# Fitting two helices to a bacterial DinB-like protein

How does a binder cover a surface that mixes oily rings with negative charge? On this bacterial DinB-like domain-containing protein, tryptophans, phenylalanines and prolines lie among glutamates and exposed loop backbone. Our 71-residue minibinder meets them with two helices.

Target sequence: MNDELMAAALEAQYRAALQMLGKAMTKTPAGEWNGPEQQTPVWQLAYHTLWATKFYLTASPETFAPWADAIPGAESLGGTEEWENPEPGLQPEGFHTKPELQRYLEDILNQLSEQVRGLPFSEHSGFEWYPFSRLELHLNNLRHIQHHTAQIIERLKQKGIFGFPWPIAGHNRGGGRATSRYERK

Starting binder: SEEEEFLARMRRLARRMLANALKEVAKEARADSESGSSSGDAEEAIFKAARRQLSNIARVMRIMLHHWRNQ

The two are predicted to dock like this:
Amino acid sequence: MNDELMAAALEAQYRAALQMLGKAMTKTPAGEWNGPEQQTPVWQLAYHTLWATKFYLTASPETFAPWADAIPGAESLGGTEEWENPEPGLQPEGFHTKPELQRYLEDILNQLSEQVRGLPFSEHSGFEWYPFSRLELHLNNLRHIQHHTAQIIERLKQKGIFGFPWPIAGHNRGGGRATSRYERK
Amino acid sequence: SEEEEFLARMRRLARRMLANALKEVAKEARADSESGSSSGDAEEAIFKAARRQLSNIARVMRIMLHHWRNQ
């Protein structure tokens, strides 16, 4: 009972966060997609975010199946810290297109309901380096999605691109209104 | 030691991931062959799948090491 309320709440929050990321991708102009040159490009911020979302929705690192179209190394962010960069010899070549990442987002959304419910929330996260509950892992994953989505949206706003609604809760794929879980009586 | 125990856990995870990676590469090779792809296309598919799996394993090992260093 409480687990299903929690699962529904987490799923709705994932859908809302991913909807915001999806809107950020959709509204990114073609000229801004593989830029700016001196920062992690928008496409790579988006891909890293989707990769990490799916990765931590999986039961464990060993059950994670890399996306079939993945550019090796692109799941990392560029930076000054060694662990943030791709492995030597696995530097990414090329970039993911917007339609490719939109398809990856759809794949994640298709599996979301099942994966949110895949492990009991009170049990270990499934990731050895995260010695906390599965519930806490989900909250961490949500925080990460919002973090990078905000980076993309702020870049777009600085270029005069607006229209980023705040969903109260995620809609199912049909795009309908959020429906109250509480009956009016 | 704690370091030796950590390295043993890393190695065990890497071996489990590698075993799964080989299964996945074999699946992709069979799927490509069944679609009627040429032998050159089949080799390219195997190489691409292997690179994806190597990148995944390397990334997990780096994440695991990072968090151990920062405990």

All structures here, and all verdicts on whether binding rises, falls or holds, are computed rather than measured. Each step mutates the binder and is compared with the best design so far.

## Around target Trp51 and Pro61

Step 1. How does R59L rate as a change to predicted binding?

Result: Beneficial, most likely. On binder helix 2, Arg59 lies against target Trp51 and Glu75 and hydrogen-bonds to the backbone of target Trp83. Leucine gives up that bond, keeps the packing and adds target Ser76, while binder Asn56 gains contacts nearby. A compact hydrophobic side chain may be easier to bury here. R59L is carried forward.

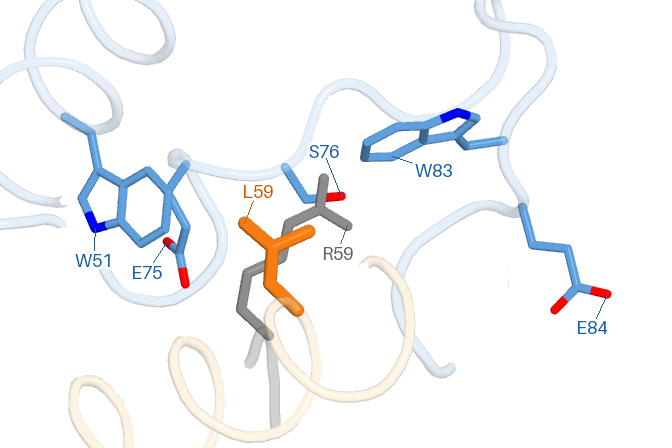
R59L beside target Trp51, Glu75, Ser76 and Trp83, with the old side chain gray, the new one orange and target residues blue. Throughout, dashed lines are the polar contacts of just the one model drawn; the discussion ignores those that don't recur across predictions.

Step 2. Does L13Y improve the modelled fit to the target?

Result: No, predicted binding worsens sharply. Leu13, on binder helix 1, rests on target Pro61. Tyrosine keeps that contact and hydrogen-bonds to the backbone of target Glu128, but binder Arg16 loses its salt bridge to that glutamate. The ring may crowd the site, though the contacts hardly explain so large a drop.

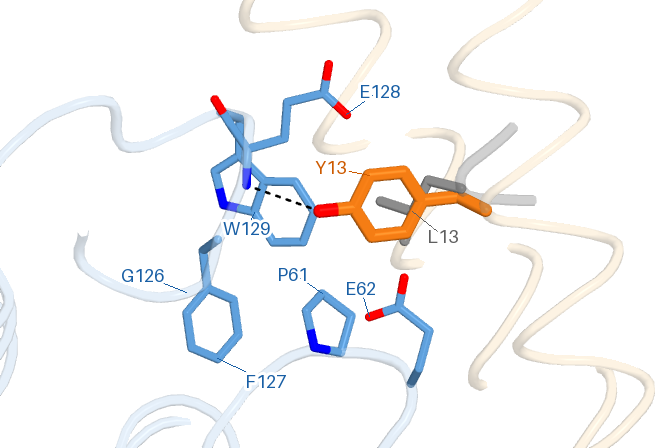
L13Y near target Pro61, Glu62, Glu128 and Trp129.

Step 3. Would the L59M variant be expected to bind less well than the best design so far?

Result: No, about as well. Methionine touches the same target residues as leucine: Trp51, Glu75 and Ser76. Either hydrophobic side chain seems to serve, and Leu59 stays.

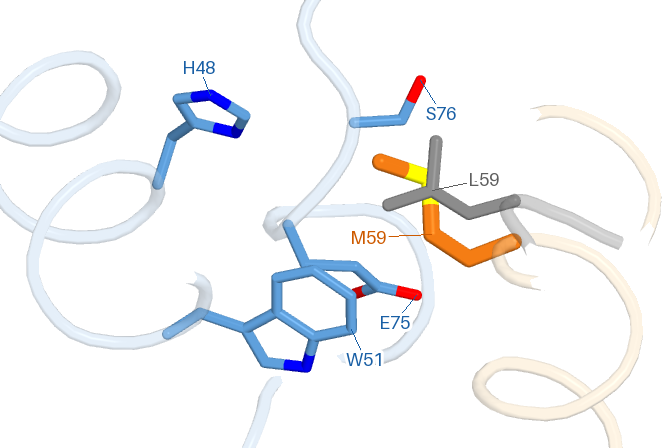
L59M beside target Trp51, Glu75 and Ser76.

Step 4. Were the binder to carry M17V, how would it fare?

Result: Far worse, by prediction. Met17 extends from binder helix 1 to target Pro61 and Glu62. With valine, no reliable bound arrangement emerges. Its short, branched side chain may lack the reach, and it is also less suited to a helix.

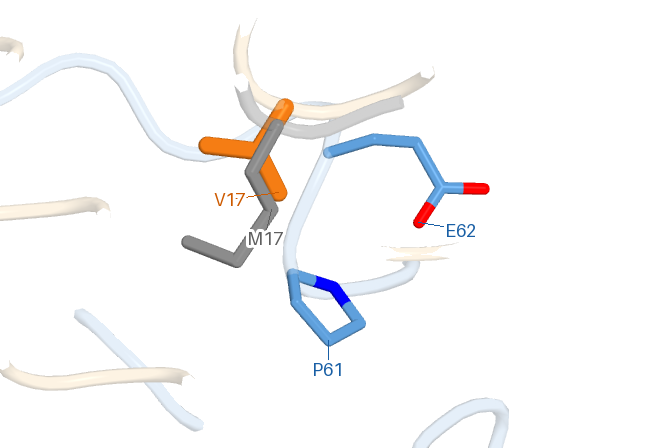
M17V near target Pro61 and Glu62.

## The binder's C-terminal stretch and helix 1

Step 5. What is the computed effect of R62K on binding?

Result: Neutral, most likely. Arg62, on binder helix 2, only grazes target Trp83, Glu84, Asn85 and Glu87. Lysine forms a salt bridge with target Glu84, but such pairs often add little when water competes for them. Arg62 stays.

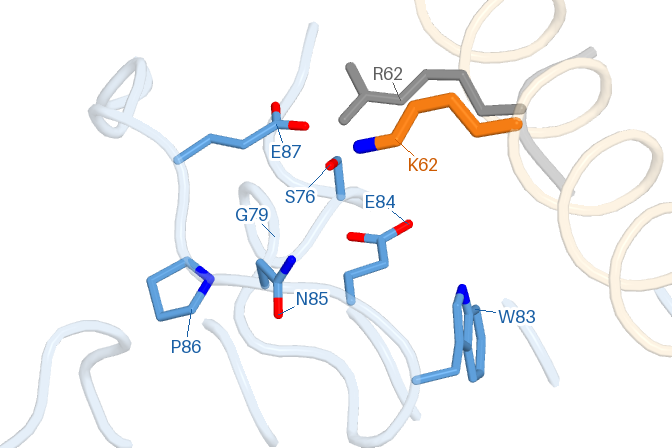
R62K near target Trp83, Glu84, Asn85 and Glu87.

Step 6. Does L13A make the modelled surfaces more complementary?

Result: No, predicted binding falls steeply. Alanine loses leucine's hold on target Pro61, and binder Met17 slips off target Glu62. With tyrosine also faring poorly, position 13 appears to need a medium-sized hydrophobic side chain.

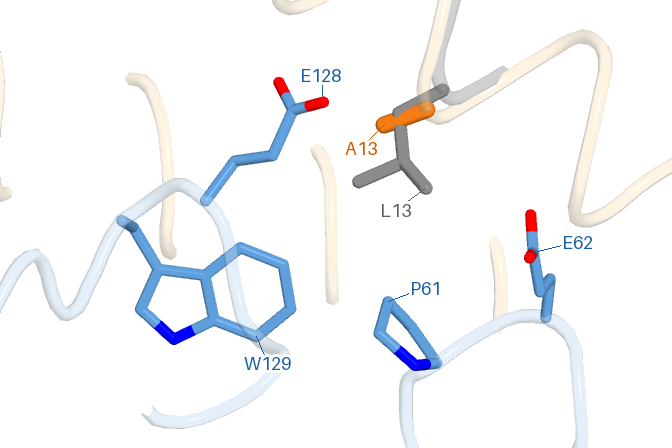
L13A near target Pro61, Glu62, Glu128 and Trp129.

Step 7. Would L13P with I63L weaken predicted binding?

Result: Yes, greatly. Binder Leu13 covers target Pro61, and binder Ile63, on helix 2, meets target Trp83 and Trp129. The double mutant cannot be placed with confidence. Proline probably disrupts helix 1, but the two mutations' effects cannot be separated.

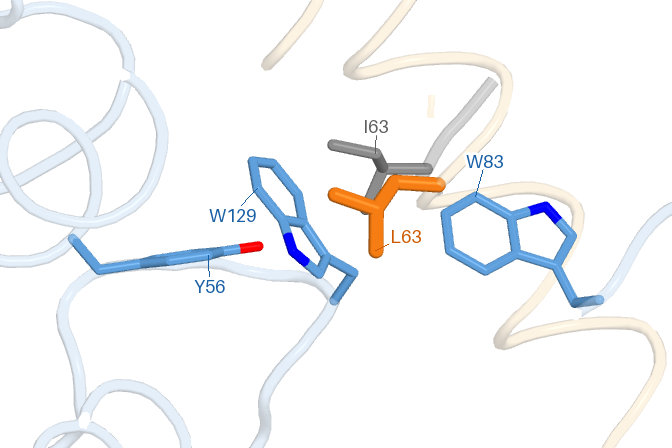
I63L beside target Tyr56, Trp83 and Trp129.

Step 8. How would a binder carrying Q71T compare?

Result: Likely on par in predicted binding. Neither glutamine nor threonine makes lasting target contact from the binder's tail, so little is at stake. Gln71 stays.

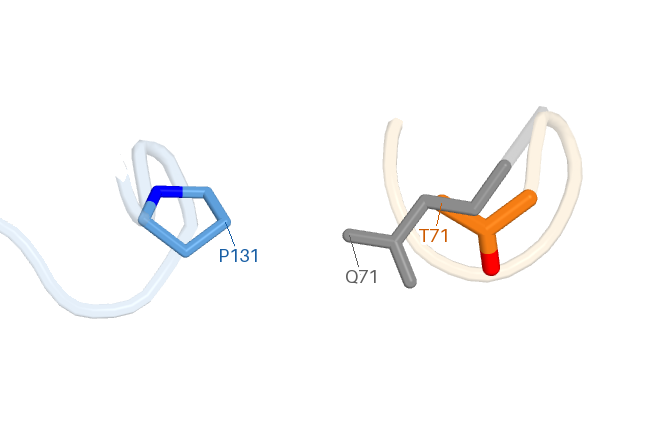
Q71T with target Pro131.

Step 9. How does V60M rate for modelled binding?

Result: Harmful, most likely. Val60, on binder helix 2, sits against target Phe55 and Trp129, and so does methionine. The contacts leave the loss unexplained, although a longer, more flexible side chain may fit less comfortably between these rings.

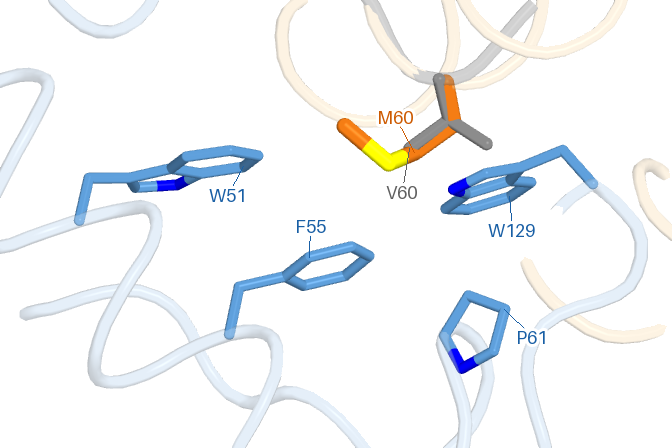
V60M beside target Phe55, Pro61 and Trp129.

## Target Glu62, Phe55 and the Ala68 loop

Step 10. Do R16E and N20H together improve the computed fit?

Result: No, predicted binding is essentially unchanged. On binder helix 1, Arg16 forms salt bridges with target Glu62 and Glu128, and Asn20 hydrogen-bonds to the backbone of that Glu62. Glutamate puts like charges together, while histidine lies against target Thr63 instead. New contacts, including binder Glu24 with target Ala65, may compensate. Neither mutation is kept.

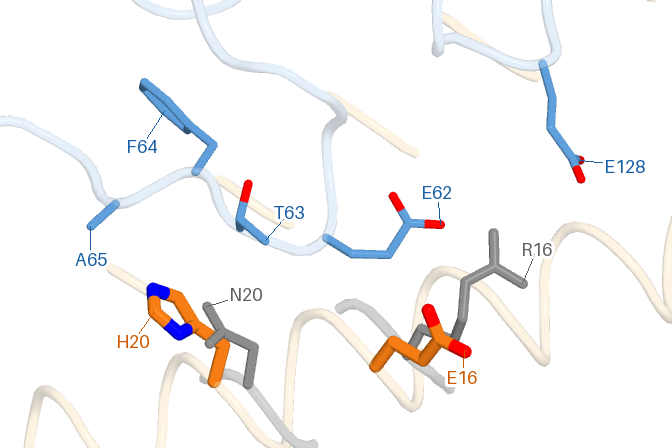
R16E and N20H near target Glu62, Thr63, Ala65 and Glu128.

Step 11. Would a variant with R51Y and R52M be predicted to bind less well?

Result: Yes, much less well. On binder helix 2, Arg51 contacts target Pro72, while Arg52 lies along target Ala68, Ala70 and Pro72 and hydrogen-bonds to the Ala68 backbone. Both replacements merely brush the loop. The binder shifts, and its Ser55 loses hydrogen bonds to target Gly73 and Glu75. The arginines may help position the helix, but their separate roles are unresolved.

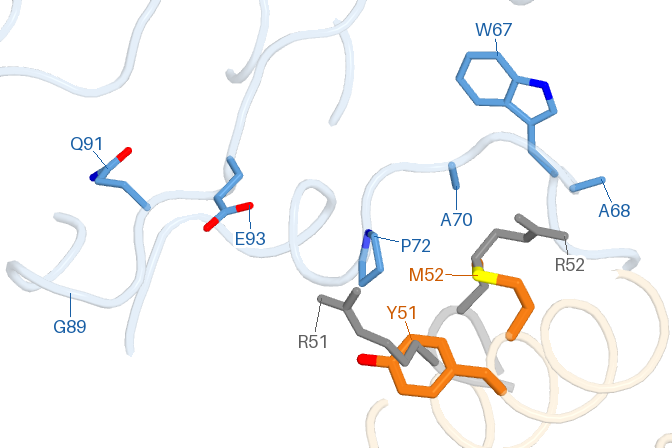
R51Y and R52M near target Ala68, Ala70 and Pro72.

Step 12. Were the binder to carry V60F, how would it compare?

Result: Predicted binding is far worse. Valine nestles against target Phe55 and Trp129, whereas phenylalanine yields no dependable model of the complex. Together with methionine's decline, this suggests there is little spare room.

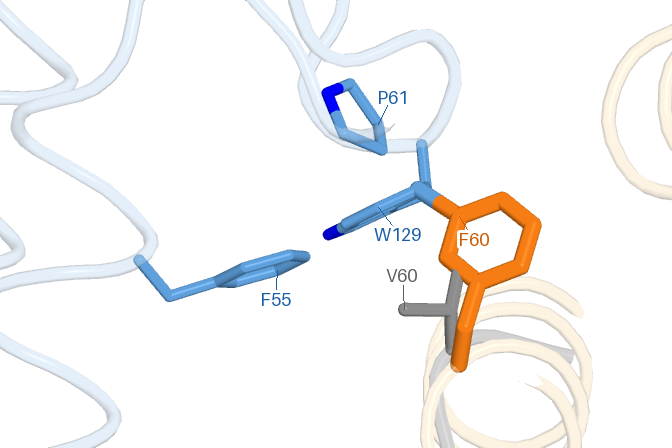
V60F beside target Phe55, Pro61 and Trp129.

Step 13. How do N20G and R52H rate as a pair?

Result: Most likely very harmful to predicted binding. Binder Asn20 and Arg52 hydrogen-bond to the target backbone at Glu62 and Ala68 respectively, and with both replaced the binder's placement becomes uncertain. Glycine can loosen a helix and histidine lacks arginine's reach, so either could contribute.

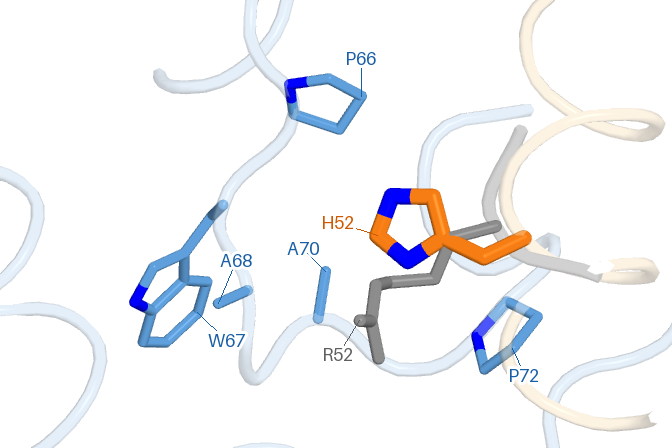
R52H near target Pro66, Ala68, Ala70 and Pro72.

Step 14. Does L13Y with R52V improve modelled complementarity?

Result: No, predicted binding worsens. Binder Tyr13 spreads from target Pro61 onto Glu62, Glu128 and Trp129. Binder Val52 touches target Pro66, Ala70 and Pro72 but loses arginine's bond to the Ala68 backbone. The decline is milder than with L13Y alone, so valine cannot simply be blamed.

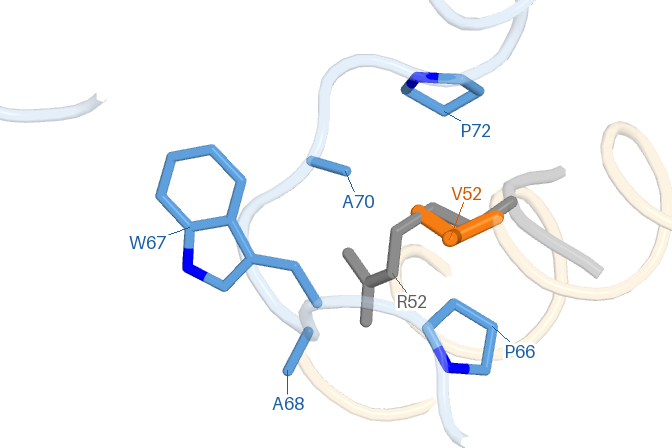
R52V near target Pro66, Ala68, Ala70 and Pro72.

Step 15. Would the R16Q variant be expected to bind less well?

Result: No, about as well. Glutamine still leans on target Glu62 but lacks arginine's salt bridges to target Glu62 and Glu128. As in step 10, those charge pairs look dispensable, so losing one is unlikely to explain step 2 by itself. Arg16 stays.

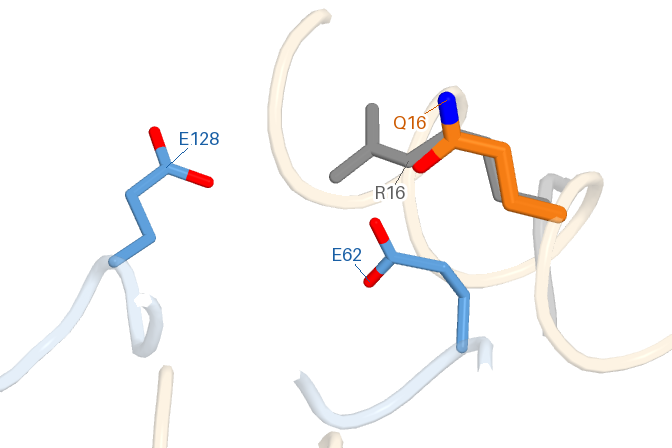
R16Q near target Glu62 and Glu128.

## Helix 2 along target Phe64, Pro66 and Trp129

Step 16. Were the binder to carry N56V and M64Y, how would it fare?

Result: Likely better, by prediction. Both sit on binder helix 2. Val56 drops asparagine's side-chain hydrogen bond to target Glu75, keeps the backbone bond and the contact with target Trp51, and adds target Phe64. Tyr64 retains methionine's contact with target Trp129 and also reaches target Glu128. Broader packing plausibly helps, though neither mutation can be credited alone. Both are carried forward.

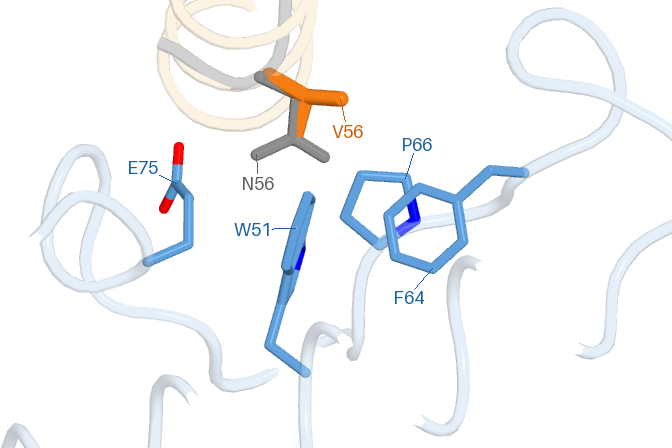
N56V beside target Trp51, Phe64, Pro66 and Glu75.

Step 17. How does Q53Y rate as a change to computed binding?

Result: Beneficial, most likely. Gln53, on binder helix 2, touches target Pro66, and tyrosine covers both that proline and target Ala65. Aromatic rings often stack well on proline, which may outweigh the loss of binder Asn20's hydrogen bond to the target Phe64 backbone. Q53Y is carried forward.

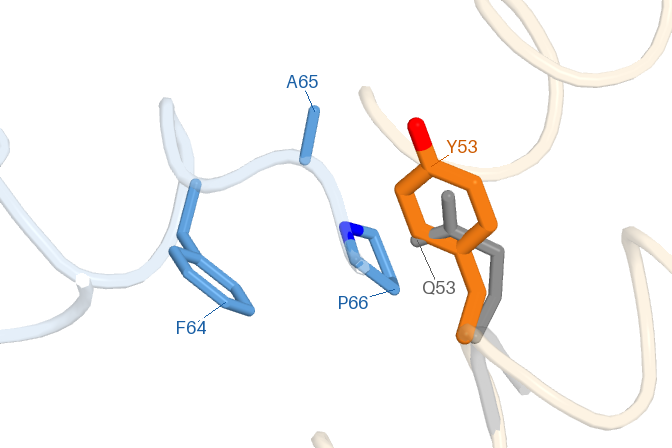
Q53Y beside target Phe64, Ala65 and Pro66.

Step 18. Do R16M and V60F together improve the modelled fit?

Result: No, predicted binding worsens greatly. Binder Arg16 pairs with target Glu62 and Glu128, and binder Val60 meets target Phe55 and Trp129. With both changed, no convincing complex forms in the model. V60F did the same alone, making it the likelier cause.

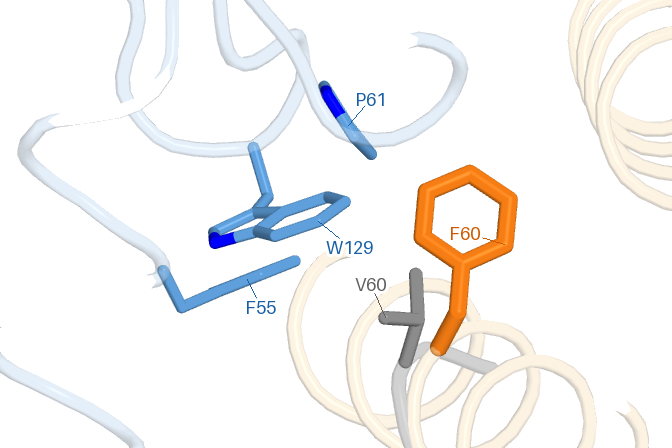
V60F near target Phe55, Pro61 and Trp129.

## What this target wants

The best design overall carries Q53Y, N56V, R59L and M64Y. It is predicted to bind far better than the starting binder, with a confidently modelled interface.

Final binder: SEEEEFLARMRRLARRMLANALKEVAKEARADSESGSSSGDAEEAIFKAARRYLSVIALVMRIYLHHWRNQ

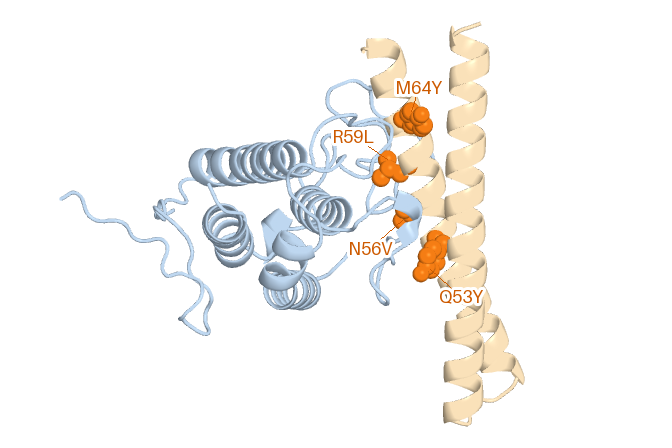
The whole final complex, with the target pale blue, the binder pale orange and side chains that differ from the start as orange spheres.

The predictions favor hydrophobic packing along binder helix 2, sized to each spot. Position 59 takes leucine or methionine against target Trp51, position 60 a small valine against target Phe55 and Trp129, and position 53 a tyrosine over target Pro66. Binder Val56, by target Trp51 and Phe64, and binder Tyr64, by target Trp129, are favored as a pair. On helix 1, the predictions favor keeping Leu13 and Met17 on target Pro61.

Polar contacts matter unevenly. Binder Arg51, Arg52 and Ser55 line the target loop from Ala68 to Glu75 and look worth preserving, although the arginines are only changed in combinations and the serine is never changed. Binder positions 16, 62 and 71 tolerate the single substitutions tried, and gaining or losing salt bridges there makes little predicted difference.

The models argue against enlarging binder position 60, shortening Met17 to valine, or making Leu13 much smaller or bulkier. Proline or glycine within helix 1 also looks risky. An extra hydrogen bond is no guarantee of progress when the side chain providing it may not fit.